# Mutating a nanobody against a ZAD domain-containing protein from Cellia

Target sequence: MSTAAMDVEARNAGRDTRCRLCLKKIEIAQTAGIDLLENQDINRLLLDVYRVEVLQTDEGPTMICVPCYSLLVHYYKLRIRCLSLRKNFRLNQSVLLAQINAFRGKN

Starting nanobody (VHH), numbered sequentially along the chain: QVQLQESGGGLVQAGSSLRLACAATGSNVEDLTMGWYRQAPGKQRGMVAIILPLNLKKYADSVKGRFTISRDNAKNTVYLQMNSLKPEDTATYYCHALMVRVSGGRSTGYDYWGQGTQVTVSS

Co-folded model of the target and the binder:
Amino acid sequence: MSTAAMDVEARNAGRDTRCRLCLKKIEIAQTAGIDLLENQDINRLLLDVYRVEVLQTDEGPTMICVPCYSLLVHYYKLRIRCLSLRKNFRLNQSVLLAQINAFRGKN
Amino acid sequence: QVQLQESGGGLVQAGSSLRLACAATGSNVEDLTMGWYRQAPGKQRGMVAIILPLNLKKYADSVKGRFTISRDNAKNTVYLQMNSLKPEDTATYYCHALMVRVSGGRSTGYDYWGQGTQVTVSS
């Protein structure tokens, strides 16, 4: 075992090695998982997309696997597109209502 | 179907730099998890660097501070900048892509590999 592999294993000793989202075991020595405590920007994505919070005081898994990260980002991008479309449609609705009111001569 | 084409390998002296490129077709590189793996003769293929969507990056400990992975979405290409090369970096370098497809609330991962490019570092 290399010095680098031993260092990773020591840092992860005693941790739950499952993915926080799918609960499948992550191969820690292969650096296949993403540490949510070291990557706190991902916590905003988890809250925004899944309404999931991960705290340093949590005793369960604090990592996610790469496939679950990919799925999270996929839904985040879709959510952003939907919000952008909703904003645009609401603007168009407001323009239409103003035109109808002006045509009808209302106060 | 994602297809990957590596380039930029070669023979260099220790201390030199190389930049590998992996051009992709069939999907946008900004949506993929892409990376570089290497395999020396008699050894297993090992991760060197990966870049995930939203530019999260991971590196093998042996290359941290020397190698940099990056993505150019306009060229649909991922790069590995390799600085301060050592003889121990000699290997065949493979580009890898993971595509995640979502259907019916389920996801499936598809792995794609390039054919590899040789990097040889002489002392």

All structures and outcomes here are computed predictions, and none has been checked by experiment.

## 1. Mutant p.Pro53Leu

Predicted affinity following p.Pro53Leu turned out essentially unchanged. This CDR2 residue kept its backbone hydrogen bond to target Tyr69 and its packing on Val73, while trading side-chain contact with Tyr69 for Ser70. Binder Leu52 gained target Ile34, but binder Asp31 lost its salt bridge to Lys77, so the changes may have cancelled. The starting sequence remained the working design.

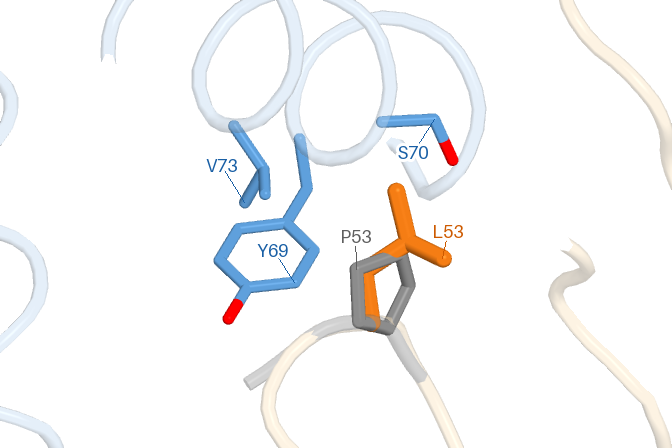
The p.Pro53Leu site beside target Tyr69, Ser70 and Val73, with the old side chain gray, the new one orange and target residues blue. The close-ups each come from a single predicted structure, whose polar contacts are dashed; a bond that most other predictions lack is treated as absent in the text.

## 2. Mutant p.Lys58Leu and p.Gly109Tyr

The computed binding call for p.Lys58Leu with p.Gly109Tyr was a gain. In CDR2, Lys58 had hydrogen-bonded to the backbone of target loop residues Thr31 and Gly33; leucine packed against Ile34 instead. In CDR3, Gly109 had made no lasting contact, whereas tyrosine rested on target Pro67 and hydrogen-bonded to its backbone. Binder Leu98 also picked up target Val66. Covering more nonpolar surface plausibly helped, and both mutations entered the working design.

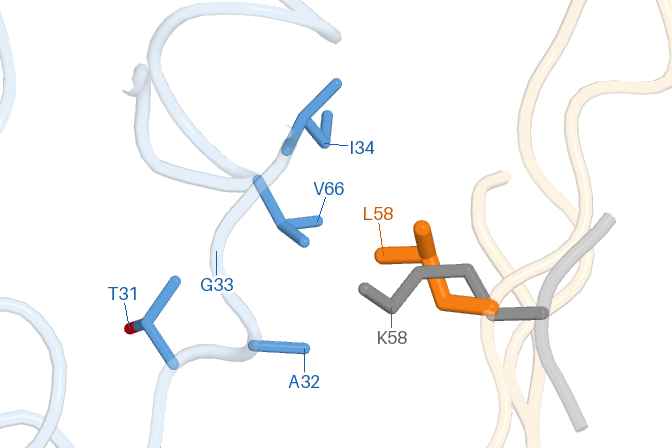
The p.Lys58Leu site with target Thr31, Ala32, Gly33, Ile34 and Val66.

## 3. Mutant p.Leu56Tyr and p.Tyr109Leu

With p.Leu56Tyr and p.Tyr109Leu, the nanobody was predicted to rank below the working design as a binder. Leu56 in CDR2 had lain against target Ile34 and Tyr69. Tyrosine kept Tyr69 but left Ile34, reaching Ile42 and hydrogen-bonding to Asp41. Binder Leu109 still touched target Pro67, but had no hydroxyl to offer its backbone. Either loss could have mattered, and neither mutation was kept.

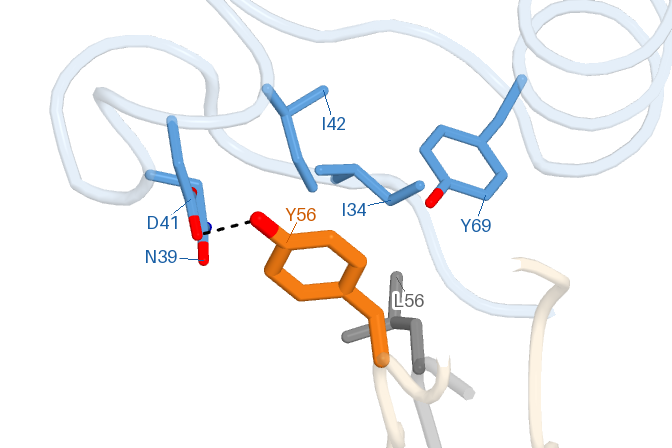
The p.Leu56Tyr site with target Ile34, Asn39, Asp41, Ile42 and Tyr69.

## 4. Mutant p.Thr33Glu and p.Leu52Phe

With p.Thr33Glu and p.Leu52Phe, the binder was predicted to grip the target far worse. Thr33 in CDR1 had touched target Val66 and hydrogen-bonded to Ser70, while binder Leu52 fitted against Ile34, Val66 and Tyr69. The mutant could not be placed reliably, so its contacts were unknown. Two larger side chains, one charged, may have crowded Val66. The pair was discarded.

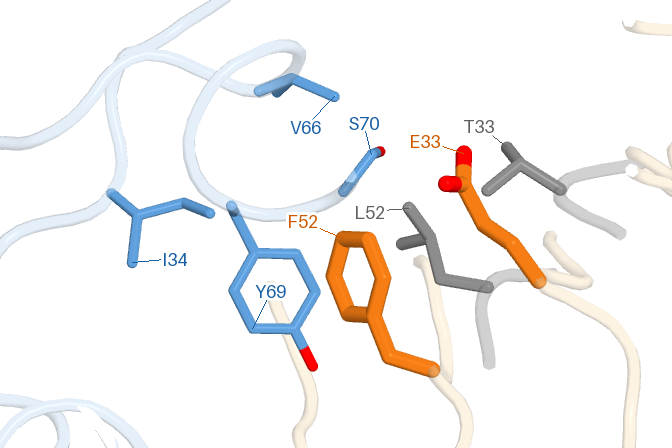
The p.Leu52Phe and p.Thr33Glu sites with target Ile34, Val66, Tyr69 and Ser70.

## 5. Mutant p.Pro53Trp and p.Leu98Ile

With p.Pro53Trp and p.Leu98Ile, the modelled affinity fell sharply. Binder Pro53 had sat against target Val73, and Leu98 in CDR3 had covered Val66 and Pro67. No trustworthy pose emerged. Tryptophan's bulk or isoleucine's branch near the backbone could have spoiled the fit, and both were dropped.

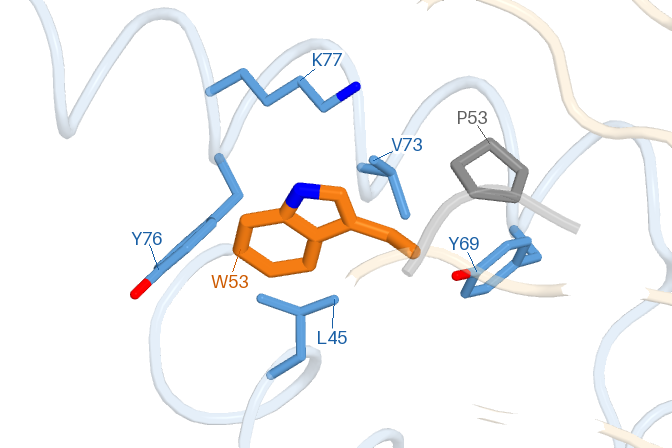
The p.Pro53Trp site with target Leu45, Tyr69, Val73, Tyr76 and Lys77.

## 6. Mutant p.Pro53Thr and p.Leu98Ile

Relative to the working design, p.Pro53Thr with p.Leu98Ile was predicted to bind far worse. Again the binding mode was unresolved. Threonine is small, so bulk at binder position 53 could not explain both results. Suspicion fell on the shared Ile98, though losing proline's constraint on the loop might also have contributed. Neither mutation was retained.

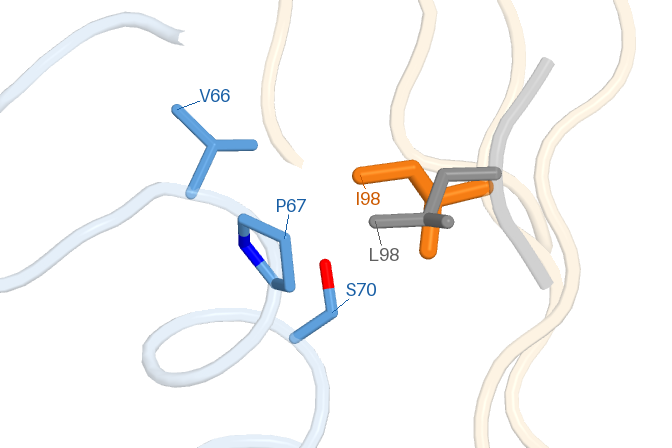
The p.Leu98Ile site with target Val66, Pro67 and Ser70.

## 7. Mutant p.Pro53Tyr and p.Val102Ile

Predicted affinity following p.Pro53Tyr and p.Val102Ile turned out much lower. Binder Tyr53 preserved the backbone bond to target Tyr69 and the Val73 contact, and added Ser70. Ile102 in CDR3 met target His74 and Tyr75, just as valine had. Binder Thr33 slipped off Val66, but the contacts hardly explained so large a drop. The working design stood.

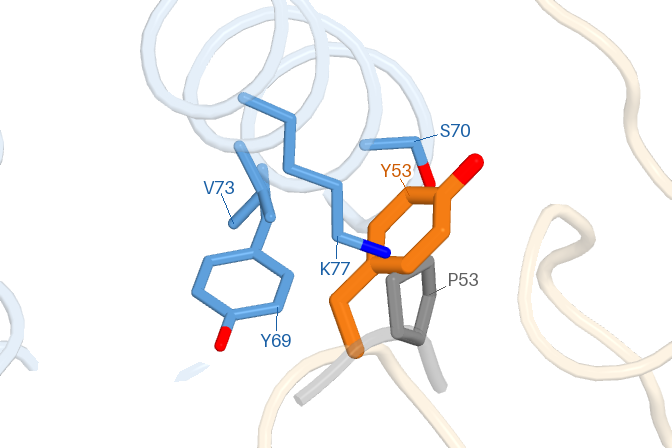
The p.Pro53Tyr site with target Tyr69, Ser70, Val73 and Lys77.

## 8. Mutant p.Leu56Phe and p.Tyr109Glu

The computed call for p.Leu56Phe with p.Tyr109Glu was a loss of binding. Binder Phe56 touched target Ile42, giving up both Ile34 and Tyr69. Binder Glu109 stayed on target Pro67 without the hydrogen bond, as expected of a carboxylate, which cannot normally donate one to a backbone carbonyl. Both sites seemed less well matched, and the pair was rejected.

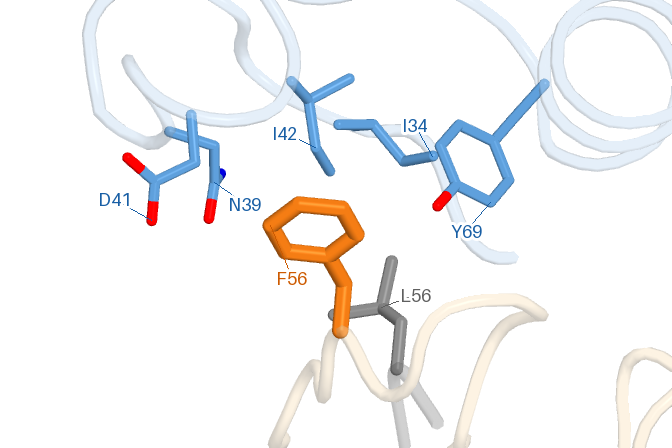
The p.Leu56Phe site with target Ile34, Asn39, Asp41, Ile42 and Tyr69.

## 9. Mutant p.Pro53Ala and p.Leu56Arg

With p.Pro53Ala and p.Leu56Arg, the mutant was expected to bind less well than the working design. Binder Ala53 kept proline's contacts. Arg56 formed a salt bridge with target Asp41, hydrogen-bonded to Asn39 and touched Ile42, but abandoned Ile34 and Tyr69. Binder Thr33 also lost Val66. Polar bonds compete with water, and these may not have repaid the lost packing. Neither mutation was carried forward.

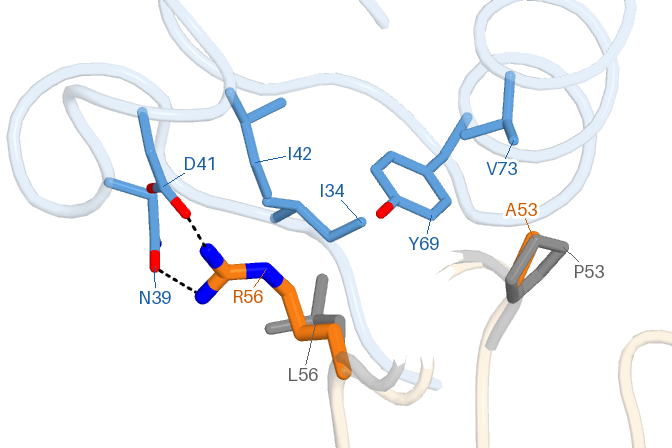
The p.Leu56Arg and p.Pro53Ala sites with target Ile34, Asn39, Asp41, Ile42, Tyr69 and Val73.

## 10. Mutant p.Leu54Phe and p.Leu58Lys

With p.Leu54Phe and p.Leu58Lys, the binder's predicted grip weakened. In CDR2, Phe54 extended leucine's contact with target Val73 to Leu45, Tyr76 and Lys77. The restored Lys58 left target Ile34 to touch Ala32 and bond to the Gly33 backbone. Losing Ile34 may have outweighed the wider contact, or the ring itself may have fitted poorly. Both leucines stayed.

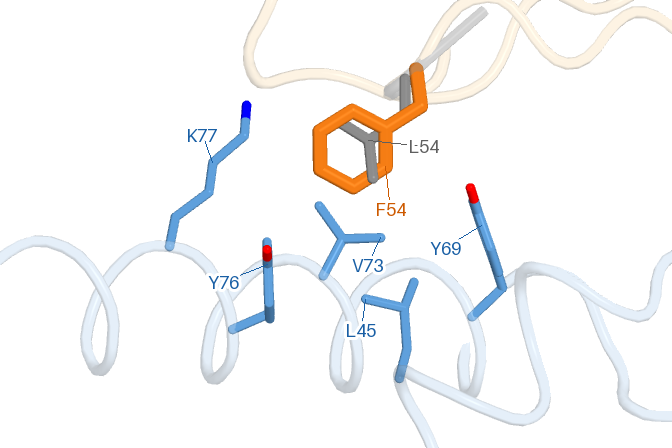
The p.Leu54Phe site with target Leu45, Tyr69, Val73, Tyr76 and Lys77.

## 11. Mutant p.Ser107Pro and p.Asp111Tyr

With p.Ser107Pro and p.Asp111Tyr, both in CDR3, the modelled affinity rose. Pro107 lay against target Leu71, as serine had. Tyr111 only grazed target Pro67, where aspartate had made no stable contact, and binder Tyr109 lost its hydrogen bond. The contacts therefore explained little. Proline may have stiffened the loop and suited Leu71 better, or removing a charge may have helped. Both joined the working design.

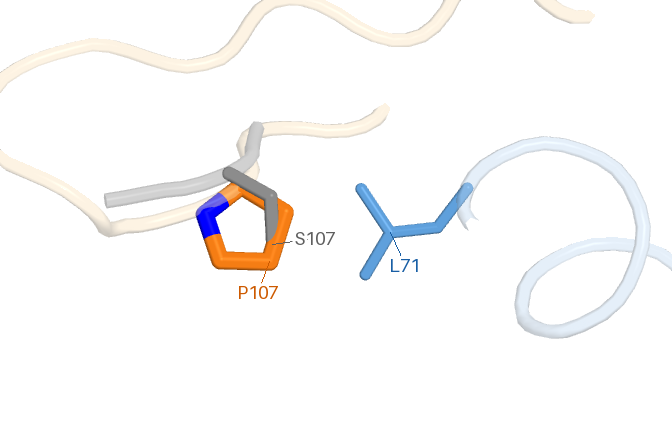
The p.Ser107Pro site with target Leu71.

## 12. Mutant p.Pro53Arg and p.Leu54Phe

Relative to the working design, p.Pro53Arg with p.Leu54Phe was predicted to bind worse. Binder Arg53 kept the backbone bond to target Tyr69 but brought a positive charge close to Lys77. Phe54 added Lys77 to leucine's contacts with Val73 and Tyr76. Binder Asp31 lost its salt bridge to that lysine, and binder Val100 lost His74. Repulsion was a plausible cause, although Phe54 had now appeared in two mutants modelled as weaker. Both mutations were dropped.

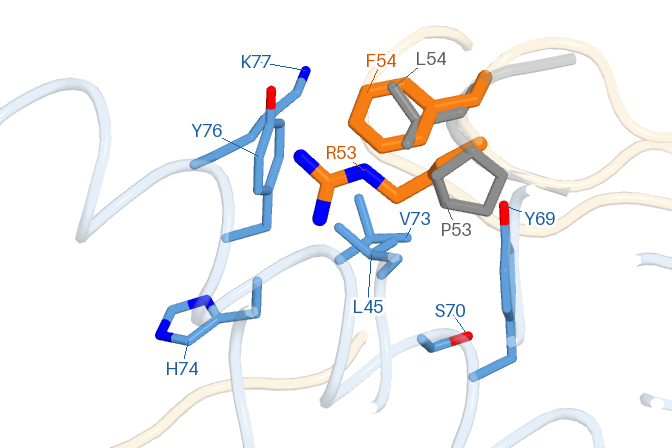
The p.Leu54Phe and p.Pro53Arg sites with target Tyr69, Val73, Tyr76 and Lys77 among their neighbours.

## 13. Mutant p.Leu98Pro and p.Pro107Thr

Predicted affinity following p.Leu98Pro and p.Pro107Thr came out far lower. Binder Leu98 had covered target Val66 and Pro67, and Pro107 had met Leu71, but the mutant gave no dependable pose. Adding a proline at the base of CDR3 while removing one further along may have reshaped the loop. The working design was unchanged.

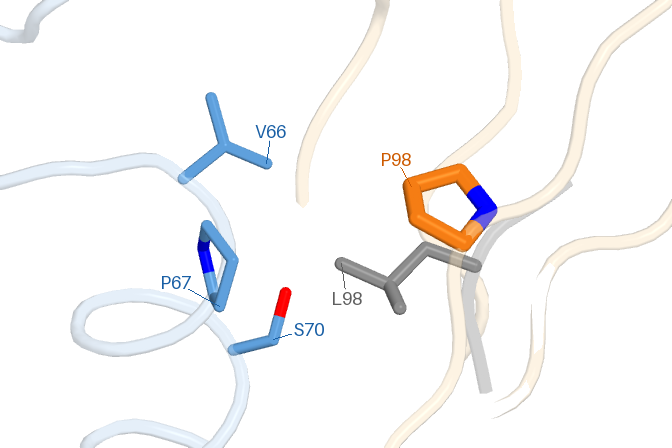
The p.Leu98Pro variant laid onto the earlier design's pose, with target Val66, Pro67 and Ser70.

## 14. Mutant p.Leu52Tyr and p.Tyr111Met

The computed binding call for p.Leu52Tyr with p.Tyr111Met was a large loss. Binder Tyr52 kept target Val66 and Tyr69 and added Ile34, while Met111 lost the faint touch on Pro67. Elsewhere, binder Thr33 left Val66, Leu98 left Pro67 and Val100 left His74. The larger ring may have levered the nanobody away from the helix. Neither mutation was kept.

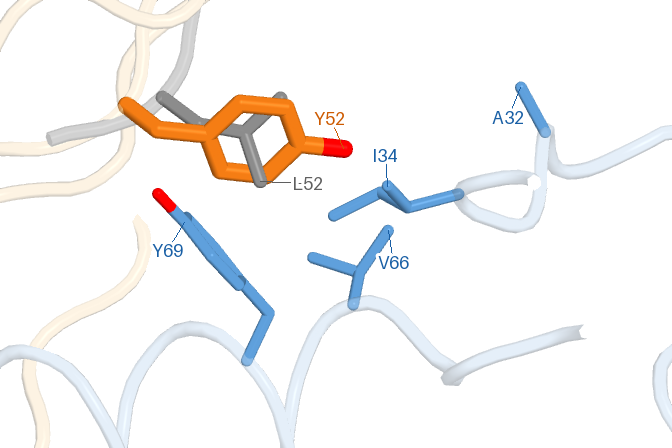
The p.Leu52Tyr site with target Ala32, Ile34, Val66 and Tyr69.

## 15. Mutant p.Thr33Ala and p.Tyr109Glu

With p.Thr33Ala and p.Tyr109Glu, the mutant was predicted to rank alongside the working design as a binder. Binder Ala33 lost the hydrogen bond to target Ser70 and only brushed it and Val66, while Glu109 remained on Pro67. Binder Leu52 and Leu58 gained target Ile34, but Val100 lost His74 and framework Gln44 lost a hydrogen bond to target Gln30. These shifts may have balanced, and the pair was not adopted.

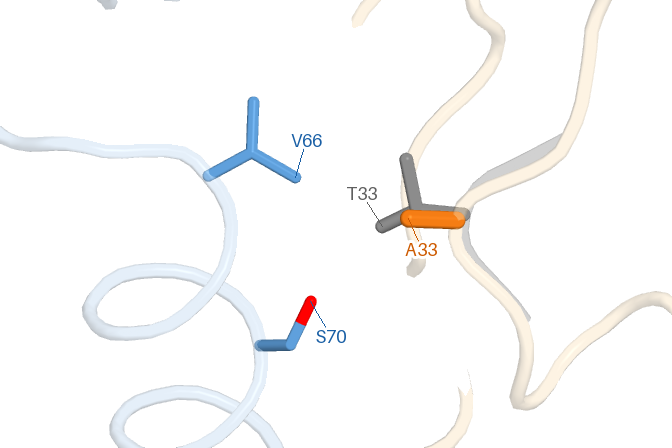
The p.Thr33Ala site with target Val66 and Ser70.

## 16. Mutant p.Asp31Tyr and p.Leu52Val

With p.Asp31Tyr and p.Leu52Val, the binder was expected to hold the target far less tightly. In CDR1, Tyr31 replaced the salt bridge to target Lys77 with a glancing contact. The shorter Val52 kept Tyr69 but no longer reached Val66, and binder Leu56 lost Tyr69. New contacts from binder Ile50 to Val66 and Leu58 to Ile34 apparently did not compensate. Both mutations were discarded.

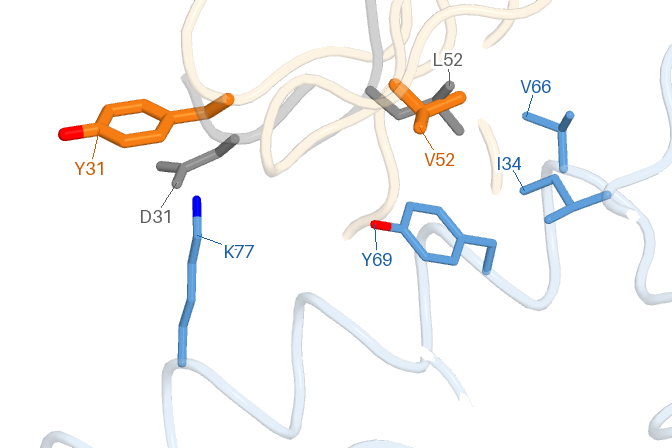
The p.Leu52Val and p.Asp31Tyr sites with target Ile34, Val66, Tyr69 and Lys77.

## 17. Mutant p.Leu98Glu

With p.Leu98Glu, the modelled affinity stayed about where it was. Glutamate exchanged packing on target Val66 and Pro67 for a hydrogen bond to Ser70, and binder Tyr109 regained its bond to the Pro67 backbone. The position thus did not strictly need a hydrophobe. Its trouble with isoleucine and proline, if they were responsible, was more likely a matter of shape. Leu98 was retained.

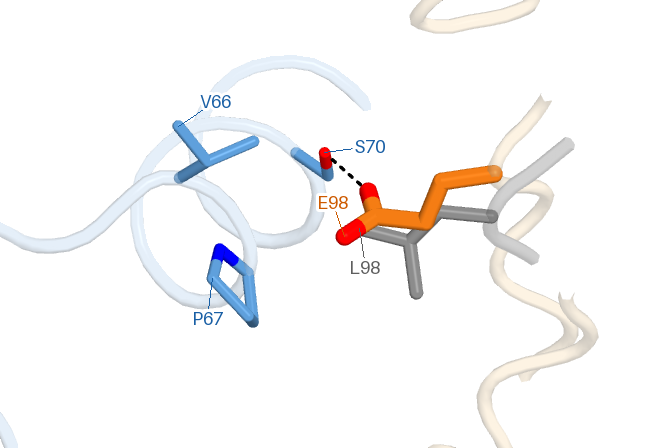
The p.Leu98Glu site with target Val66, Pro67 and Ser70.

## 18. Mutant p.Thr33Ala

Relative to the working design, p.Thr33Ala alone was predicted to bind better. Alanine gave up threonine's hydrogen bond to target Ser70 and scarcely met Ser70 or Val66, yet binder Leu52 and Leu58 both gained Ile34. A smaller side chain may have let CDR2 settle against the target. Comparison with mutant 15 also suggested that Glu109 had cancelled this benefit. Ala33 entered the working design.

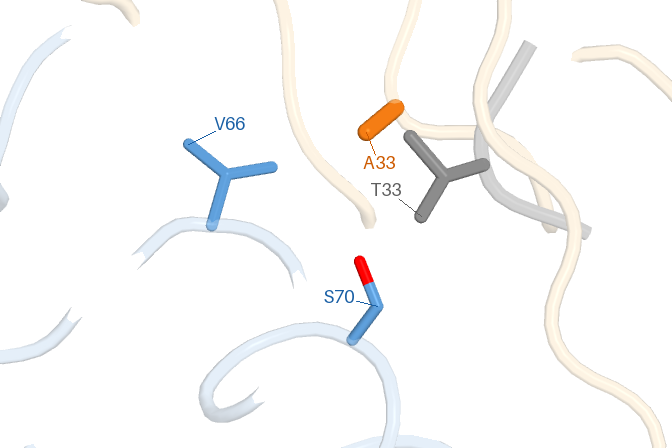
The p.Thr33Ala site with target Val66 and Ser70.

## 19. Mutant p.Pro53Leu and p.Tyr109Glu

Predicted affinity following p.Pro53Leu and p.Tyr109Glu turned out lower. Binder Leu53 kept the Tyr69 backbone bond and Val73 contact, and Glu109 still touched target Pro67, so the contacts offered no explanation. Leu53 had been neutral in the starting sequence, making glutamate the likelier cause, perhaps because it covered Pro67 less well than an aromatic ring. Neither was kept.

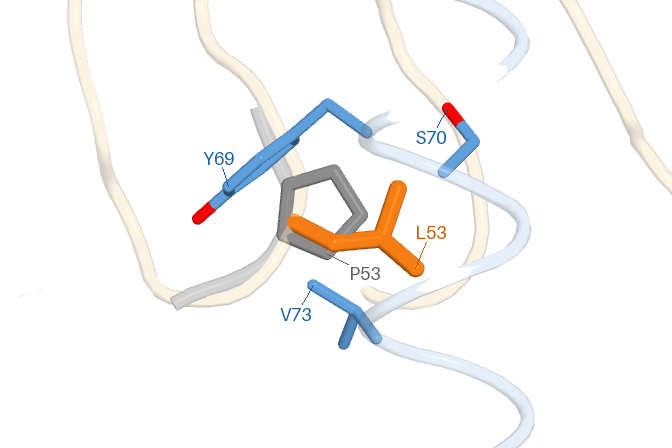
The p.Pro53Leu site with target Tyr69, Ser70 and Val73.

## The final design

The best design overall was mutant 18, carrying p.Thr33Ala, p.Lys58Leu, p.Ser107Pro, p.Gly109Tyr and p.Asp111Tyr. It was predicted to bind far better than the starting nanobody, with moderate confidence in the modelled interface.

Final sequence: QVQLQESGGGLVQAGSSLRLACAATGSNVEDLAMGWYRQAPGKQRGMVAIILPLNLKLYADSVKGRFTISRDNAKNTVYLQMNSLKPEDTATYYCHALMVRVSGGRPTYYYYWGQGTQVTVSS

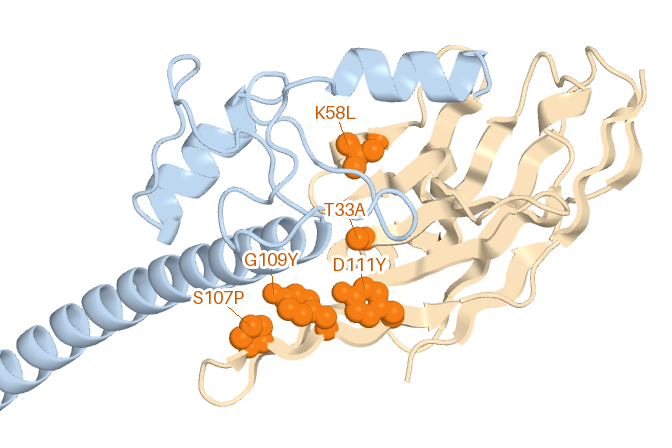
The whole final complex, with the target pale blue, the binder pale orange and side chains that differ from the start as orange spheres.

## What this target wants from a binder

The predictions favored close, mostly nonpolar packing along the target helix from Val66 to Lys77 and on the nearby loop at Ile34. In CDR2, that meant leucines at 52, 56 and 58 around target Ile34, with Leu52 also covering Val66 and Tyr69. Binder Pro53 and Leu54 covered Val73, and the backbone of 53 bonded to Tyr69. In CDR1, the models favored a small residue at 33, even at the cost of a hydrogen bond, and the best design kept Asp31 opposite target Lys77.

In CDR3, the favored arrangement put Leu98 on target Val66 and Pro67, Tyr109 on Pro67, and Val100, Val102 and Pro107 across Leu71, His74 and Tyr75. Glutamate was tolerated at 98. Tyr111 arrived together with Pro107, so its own contribution remained uncertain.

The predictions argued against resizing binder Leu52, putting an aromatic ring at 53 or 54, reaching from 56 toward target Asp41 and Ile42 at the expense of Ile34, or placing a positive charge beside target Lys77. They also disfavored isoleucine or proline at binder position 98 and glutamate at 109. Most of these warnings came from double mutants, so blame on any one residue was tentative.